# A Minibinder for a STAS/SEC14 Domain-Containing Protein

The target was a bacterial STAS/SEC14 domain-containing protein.

Target sequence: MFKFIDGLPQDVLAVEATGKVTHEDYKSTLIPKAEAMMSNGPIKMLYVVGKEFTGFEVGALWDDSMFGLKHWHDFSHIAVVTDHAWLQATVGMLRPFFHGDVRVFPVAELPAAKRWVTDLGT

Starting binder sequence: NILSEKERREYRAKVNKFLRALAKEFDLSKEEFEELVEIARDAIDFVRKMSDDEEAKAMIERFEIFIEVVREYVEKNLQ

Predicted starting complex, target first:
Amino acid sequence: MFKFIDGLPQDVLAVEATGKVTHEDYKSTLIPKAEAMMSNGPIKMLYVVGKEFTGFEVGALWDDSMFGLKHWHDFSHIAVVTDHAWLQATVGMLRPFFHGDVRVFPVAELPAAKRWVTDLGT
Amino acid sequence: NILSEKERREYRAKVNKFLRALAKEFDLSKEEFEELVEIARDAIDFVRKMSDDEEAKAMIERFEIFIEVVREYVEKNLQ
């Protein structure tokens, strides 16, 4: 499931994946929120996959892929915060598909990831 | 072909890295790897319907490489 992370600017979609991530989590939660935010221009994403994450439905990858393709011009920055090697490798594989900037951060560097999506000046 | 020989080799390496890391963490079946292939096929169809520019063609080439590498991985590691 997804938990929204509070305390970030209105143009930052911030979520933490917890438990098992499913097709319904994308369809009912993440996609509607993201599309509502994108109506005001490109957005930034903070995607956290920490210790509470346990797995995913392979069908959820379809939702993520189709959503990403539909909106590849609508993200300016994507921060992926994770210690999972497969997800770190996913960022490297997906980078050519996104118009914006995509970075991976270790979970210990969550504050740096938040600063990066909030303050682009460093 | 939109991608150079170097770009194709580099992307194959990225896909292999992803598959090995995924397989190390999850015990995916042959059928689940085939679902990844179907995702990539659907992505190709989607991109073709959206655009015919060079960016779209490069994306399609990367999805084609993904499919190729996944099938090689399955044949080599799950038989």
């Amino acid at each position: 499931m997804f938990k929204f992370i509070d305390g970030l600017p209105q143009d930052v979609l911030a979520v933490e994946a917890t438990g098992k991530v499913t097709h319904e989590d994308y369809k009912s939660t993440l996609i509607p929120k993201a599309e509502a935010m994108m109506s005001n221009g490109p957005i930034k994403m903070l995607y956290v996959v920490g210790k509470e994450f346990t797995g995913f439905e392979v069908g959820a990858l379809w939702d993520d892929s189709m959503f990403g393709l539909k909106h590849w011009h609508d993200f300016s920055h994507i921060a992926v915060v994770t210690d999972h090697a497969w997800l770190q490798a996913t960022v490297g594989m997906l980078r050519p598909f996104f118009h914006g900037d995509v970075r991976v951060f270790p979970v210990a560097e969550l504050p740096a990831a938040k600063r990066w999506v909030t303050d682009l000046g460093t | 072909n939109i991608l150079s020989e170097k770009e194709r080799r580099e992307y194959r390496a990225k896909v292999n890295k992803f598959l090995r890391a995924l397989a190390k963490e999850f015990d995916l079946s042959k059928e689940e790897f085939e679902e990844l292939v179907e995702i990539a096929r659907d992505a190709i169809d989607f991109v073709r319907k959206m655009s015919d520019d060079e960016e779209a063609k490069a994306m399609i080439e990367r999805f084609e490489i993904f499919i190729e590498v996944v099938r090689e991985y399955v044949e080599k590691n799950l038989q």

Every structure and every effect on binding described here was computed by a predictive model, not measured.

## Design 1: D42A

Alanine replaced D42, in the binder's second helix, which had formed a hydrogen bond with target W62. With D42A, the predicted association seemed to deteriorate, and the starting sequence remained the running best. Alanine still touched W62, but the bond was gone, and binder V47 lost contact with target L69. A methyl group was probably a poor substitute for a carboxylate able to accept a hydrogen bond from the indole NH.

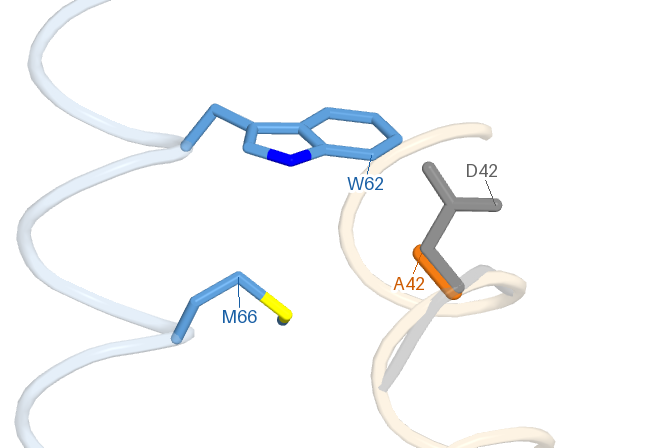
D42A beside target W62 and M66, with the old side chain in gray, the new one in orange and target residues in blue. Here and below, any dashes link polar atoms that lie close in one sampled model; a bond that most other predictions lack is treated as absent in the text.

## Design 2: R62Y

Binder R62, in the third helix, lay against target P96 and F97 and was changed to tyrosine. The predicted binding outcome was a gain, and R62Y was carried forward in the new running best. Tyrosine met the same loop residues, while binder F18 shifted from target T90 to W86 and A89. An aromatic ring plausibly suited the nonpolar rings of proline and phenylalanine better than a flexible, charged chain did.

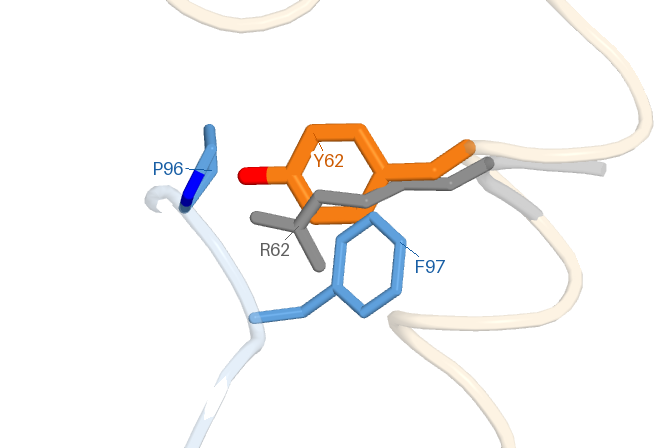
R62Y with target P96 and F97.

## Design 3: F18E

Glutamate took the place of F18, which had reached from the binder's first helix to target W86, A89 and M93. The model classed the mutant as strongly affinity-reducing, and it was dropped. The binder could not be placed reliably, so no new contacts could be read. The likely cause was the loss of a large ring, together with the cost of burying a charge in a hydrophobic patch.

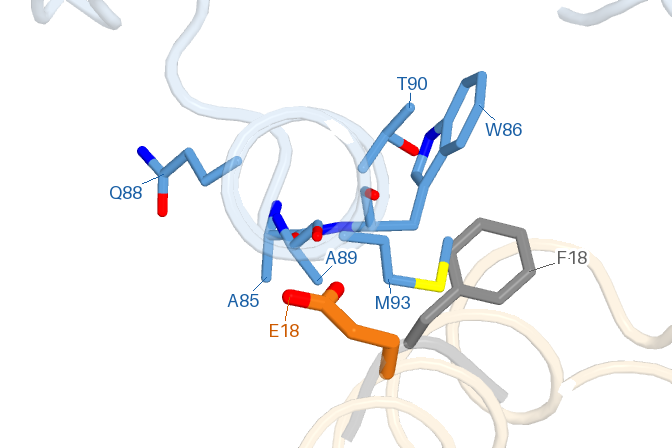
F18E laid onto the earlier design's pose, among target residues including W86, A89 and M93.

## Design 4: A21K and Y62E

Binder A21, next to target A85 and W86, became lysine, and binder Y62, against target P96 and F97, became glutamate. The pair was flagged for a large predicted loss of affinity and was not kept. Again no dependable bound arrangement emerged. Both replacements put charge against nonpolar surface, and either or both could have been responsible.

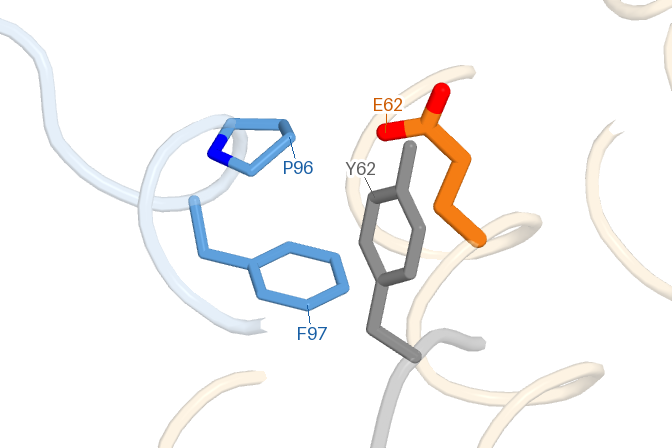
Y62E with target P96 and F97.

## Design 5: F46A and E55D

Alanine replaced F46 in the binder's second helix, which had rested on target L69 and K70. Aspartate replaced E55 in the third, which had hydrogen-bonded to target H99. With these replacements, the modelled association seemed to deteriorate sharply, and neither was retained. A46 only grazed target M66, D55 scarcely reached H99, and binder E25 lost its hydrogen bond to target W86. The shorter side chains may have left gaps, though their separate effects were unresolved.

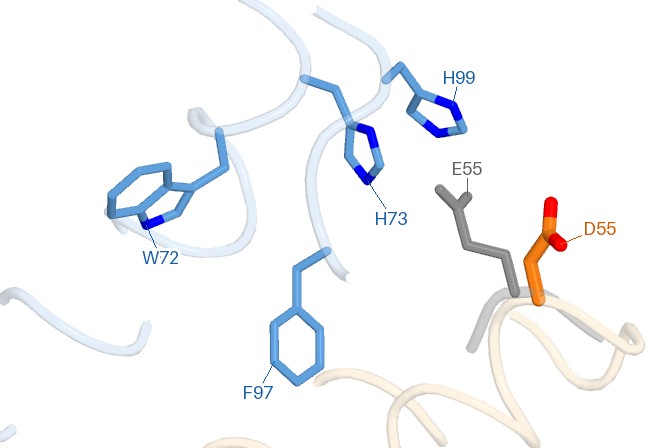
E55D with target W72, H73, F97 and H99.

## Design 6: M59L

Binder M59, in the third helix, touched target W72 and F97 and was exchanged for leucine. Against the running best, the computed binding outcome was a large loss, so methionine stayed. Leucine kept both partners, but at a distance binder F18 left target W86, A21 left target A85, and E25 lost its hydrogen bond to target H84. A branched side chain perhaps fitted the aromatic rings less readily than flexible methionine, shifting the binder's seating.

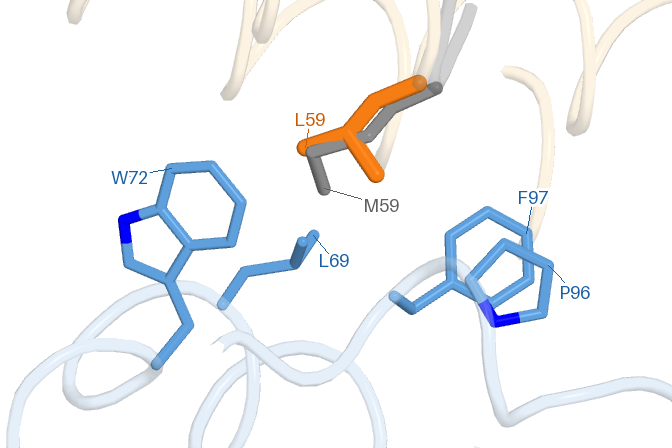
M59L with target L69, W72, P96 and F97.

## Design 7: F46V

Binder F46, the neighbour of target L69 and K70, was changed to valine. The mutant was classed as roughly neutral for predicted affinity, and the running best kept phenylalanine. Valine held L69 but not K70, and binder M50 also came to touch L69. A smaller hydrophobic group apparently sufficed here, possibly with help from that methionine.

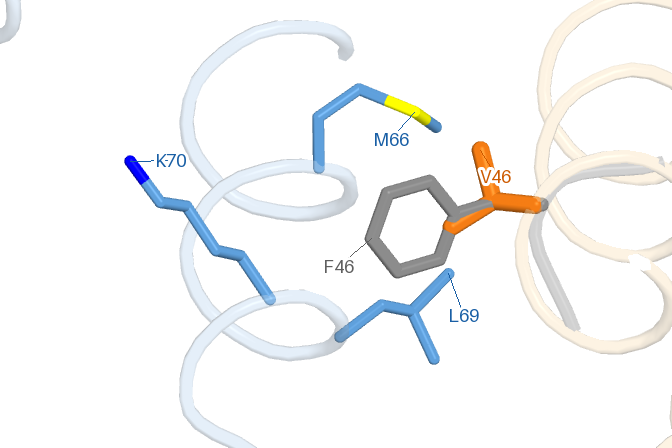
F46V with target M66, L69 and K70.

## Design 8: I39T

Threonine replaced I39, which had sat against target L61 and W62 from the binder's second helix. The prediction flagged a large affinity loss, and the design was set aside. Threonine gave up both partners and merely brushed target S65, while binder F18, A21 and L22 also lost contacts. It was probably too small and polar to cover the leucine and tryptophan.

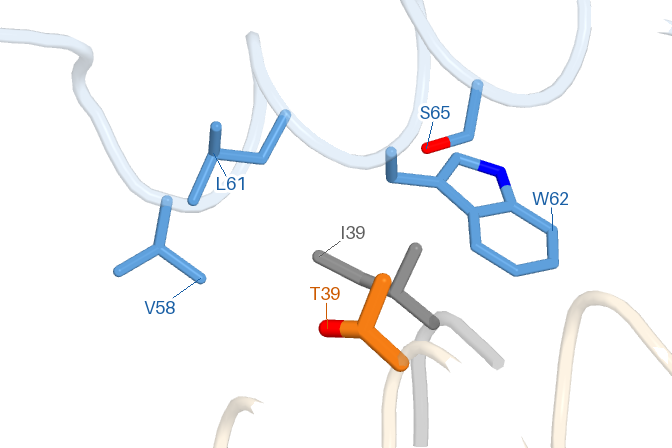
I39T with target V58, L61, W62 and S65.

## Design 9: A43G

Binder A43, in the second helix, made only glancing contact with target M66 and L69 and was changed to glycine. With A43G, the predicted association seemed to weaken greatly, and alanine was retained. Local contacts hardly changed and did not explain the result, although binder F18, A21 and E25 lost interactions farther away. Glycine tends to destabilize helices, and it may have loosened this one.

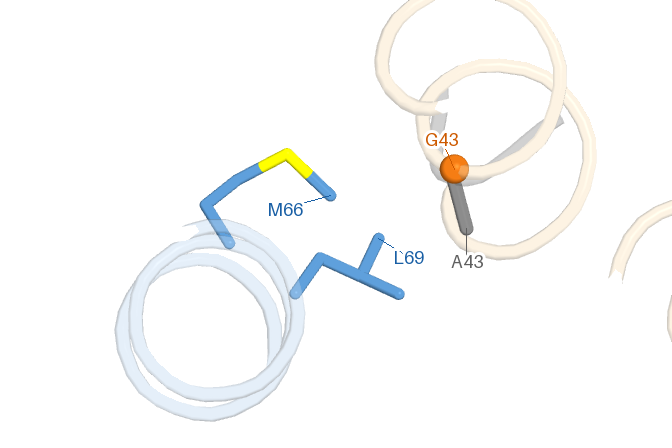
A43G with target M66 and L69.

## Design 10: E55T

Binder E55, the hydrogen-bond partner of target H99, became threonine. The modelled binding outcome was a wash, leaving the running best unchanged. Threonine gave up H99 and leaned on target W72 instead. Either the hydrogen bond was worth little or the new contact made up for it.

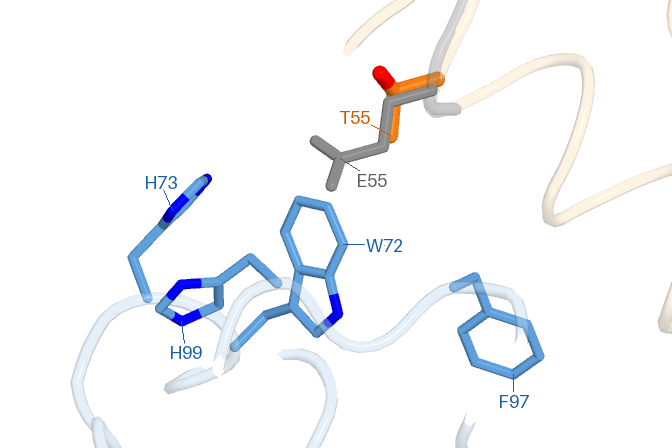
E55T with target W72, H73, F97 and H99.

## Design 11: Y11W

Tryptophan replaced Y11 in the binder's first helix, which had touched target M93 and P96 and hydrogen-bonded to the M93 backbone. The mutant was predicted to be strongly affinity-reducing and was discarded. Tryptophan contacted target M93 and F97 without that bond, while binder F66 lost M93 and F18 lost target W86. The site probably favored the placement of tyrosine's hydroxyl, and the larger ring may have displaced its neighbours.

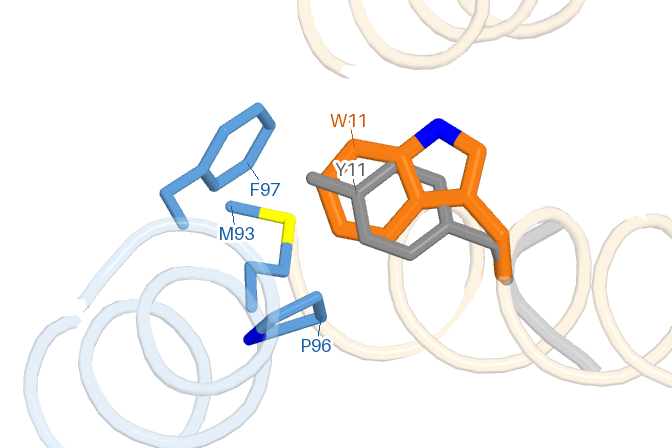
Y11W with target M93, P96 and F97.

## Design 12: L28Y

Binder L28, a loop residue with no persistent target contact, was changed to tyrosine. The replacement was flagged for a large loss of computed affinity and went no further. Tyrosine formed a hydrogen bond to the backbone of target F56, but binder L22 came off F56, and F18 moved from target W86 and A89 to T90. The new bond seemed to come at the expense of more valuable hydrophobic packing.

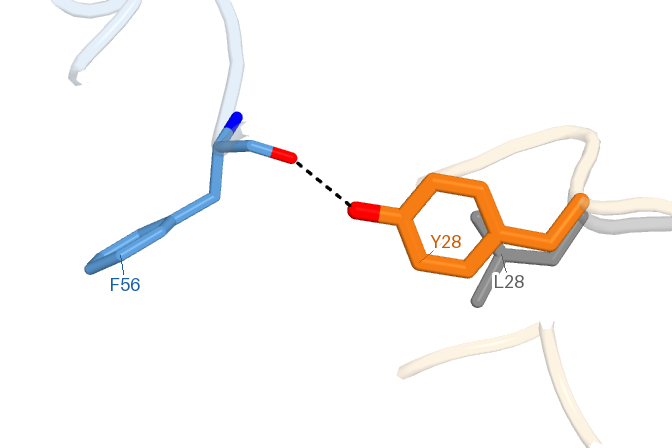
L28Y with target F56.

## Design 13: E5P and F26M

Proline replaced E5, early in the binder's first helix and without a lasting target partner. Methionine replaced binder loop residue F26, which had touched target F53, G55, F56 and W86. With this pair, the predicted association seemed to improve, and both joined R62Y in the running best.

P5 remained off the interface, and M26 kept F53, F56 and W86. Binder E25 traded its hydrogen bonds with the side chains of target H84 and W86 for bonds to the backbone of A85 and W86. Flexible methionine may have let E25 settle at the start of that target helix, and proline may have suited the beginning of the binder's own, but neither replacement was tested alone.

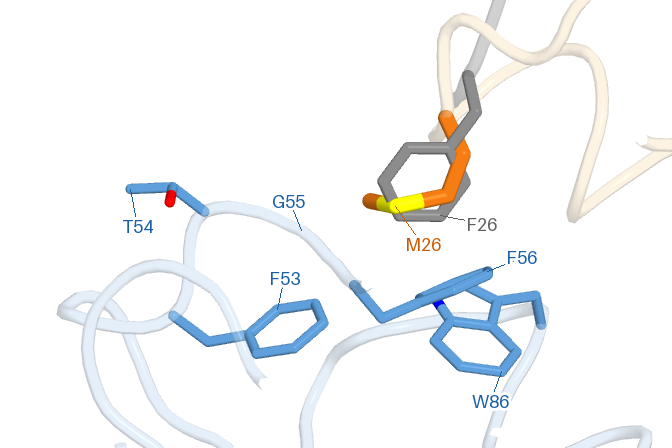
F26M among target residues including F53, F56 and W86.

## Design 14: A43M and Y62F

Binder A43, in light contact with target M66 and L69, became methionine, and binder Y62, against target P96 and F97, became phenylalanine. Relative to the running best, the predicted binding outcome was a loss, and both were dropped. M43 reached target S65 and L69, F62 exchanged P96 for target M93, and binder Y11 lost its contact and backbone hydrogen bond with M93. That disturbance of Y11 was a plausible cause, though it could not be assigned to either replacement.

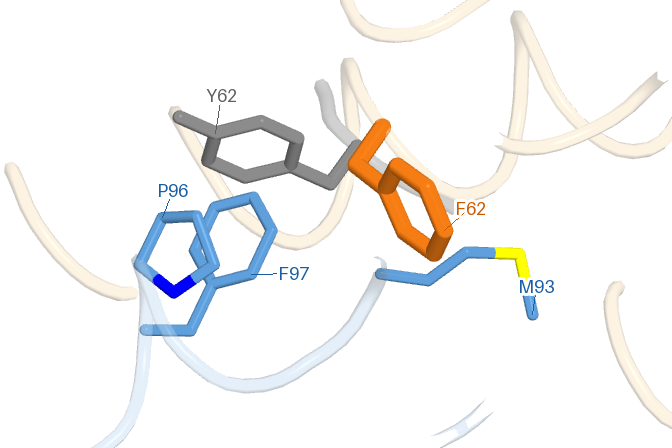
Y62F with target M93, P96 and F97.

## Design 15: F66E

Glutamate replaced F66, which had met target M93 from the binder's third helix. The model classed this mutant as affinity-reducing, and phenylalanine stayed. Glutamate still touched M93, but binder V15 no longer did, and binder L28 lost a contact it had by then acquired with target F56. A carboxylate was presumably a poorer partner for methionine than an aromatic ring.

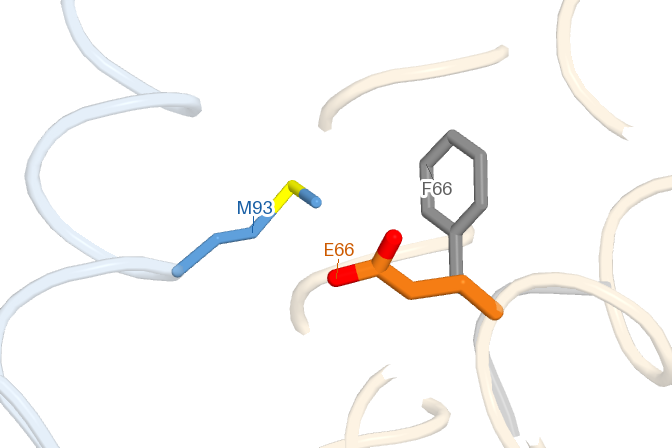
F66E with target M93.

## Design 16: V15I and A21S

In the binder's first helix, V15, against target M93, became isoleucine, and A21, against target A85 and W86, became serine. The pair was flagged for a predicted affinity loss and was not adopted. Both residues kept their partners, so the contacts offered no explanation. Extra bulk at position 15 or added polarity at position 21 might have contributed.

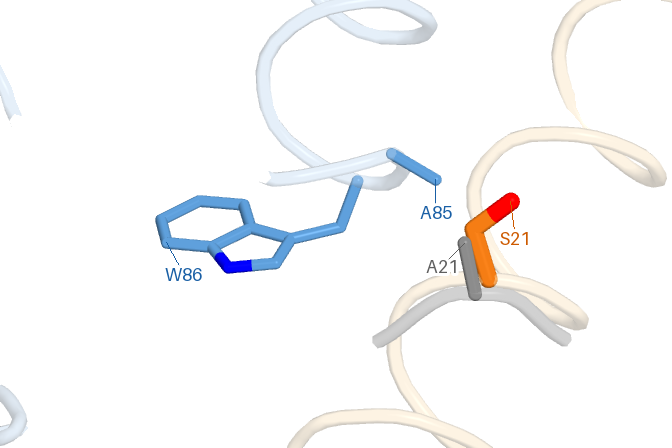
A21S with target A85 and W86.

## The final design: E5P, F26M and R62Y

Design 13 was the best overall. Its predicted binding was far better than that of the starting sequence, and its interface was modelled with confidence.

Final binder sequence: NILSPKERREYRAKVNKFLRALAKEMDLSKEEFEELVEIARDAIDFVRKMSDDEEAKAMIEYFEIFIEVVREYVEKNLQ

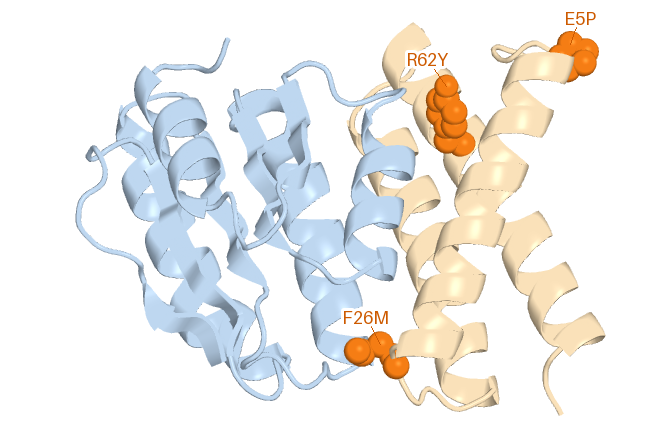
The whole final complex, with the target in pale blue, the binder in pale orange and the side chains from E5P, F26M and R62Y as orange spheres.

## What the target wanted from a binder

The predictions favored a broad hydrophobic face. Around target W86, A89 and M93, this meant an aromatic ring at binder position 18, supported by F66 and by Y11 with its backbone hydrogen bond. Against target P96 and F97, tyrosine was preferred to arginine at binder position 62, and beside target W72 and F97, methionine was preferred to leucine at 59. Target L61 and W62 were well matched by nonpolar I39, with D42 accepting a hydrogen bond from the tryptophan. Binder M26, against target F53, F56 and W86, was favored in combination with P5, while valine at 46 and threonine at 55 were each tolerated.

The predictions disfavored charge on the hydrophobic patches, a small polar residue at binder position 39, glycine at 43 and bulkier side chains at 11 and 28. An added hydrogen bond brought no predicted benefit when the surrounding packing was lost with it.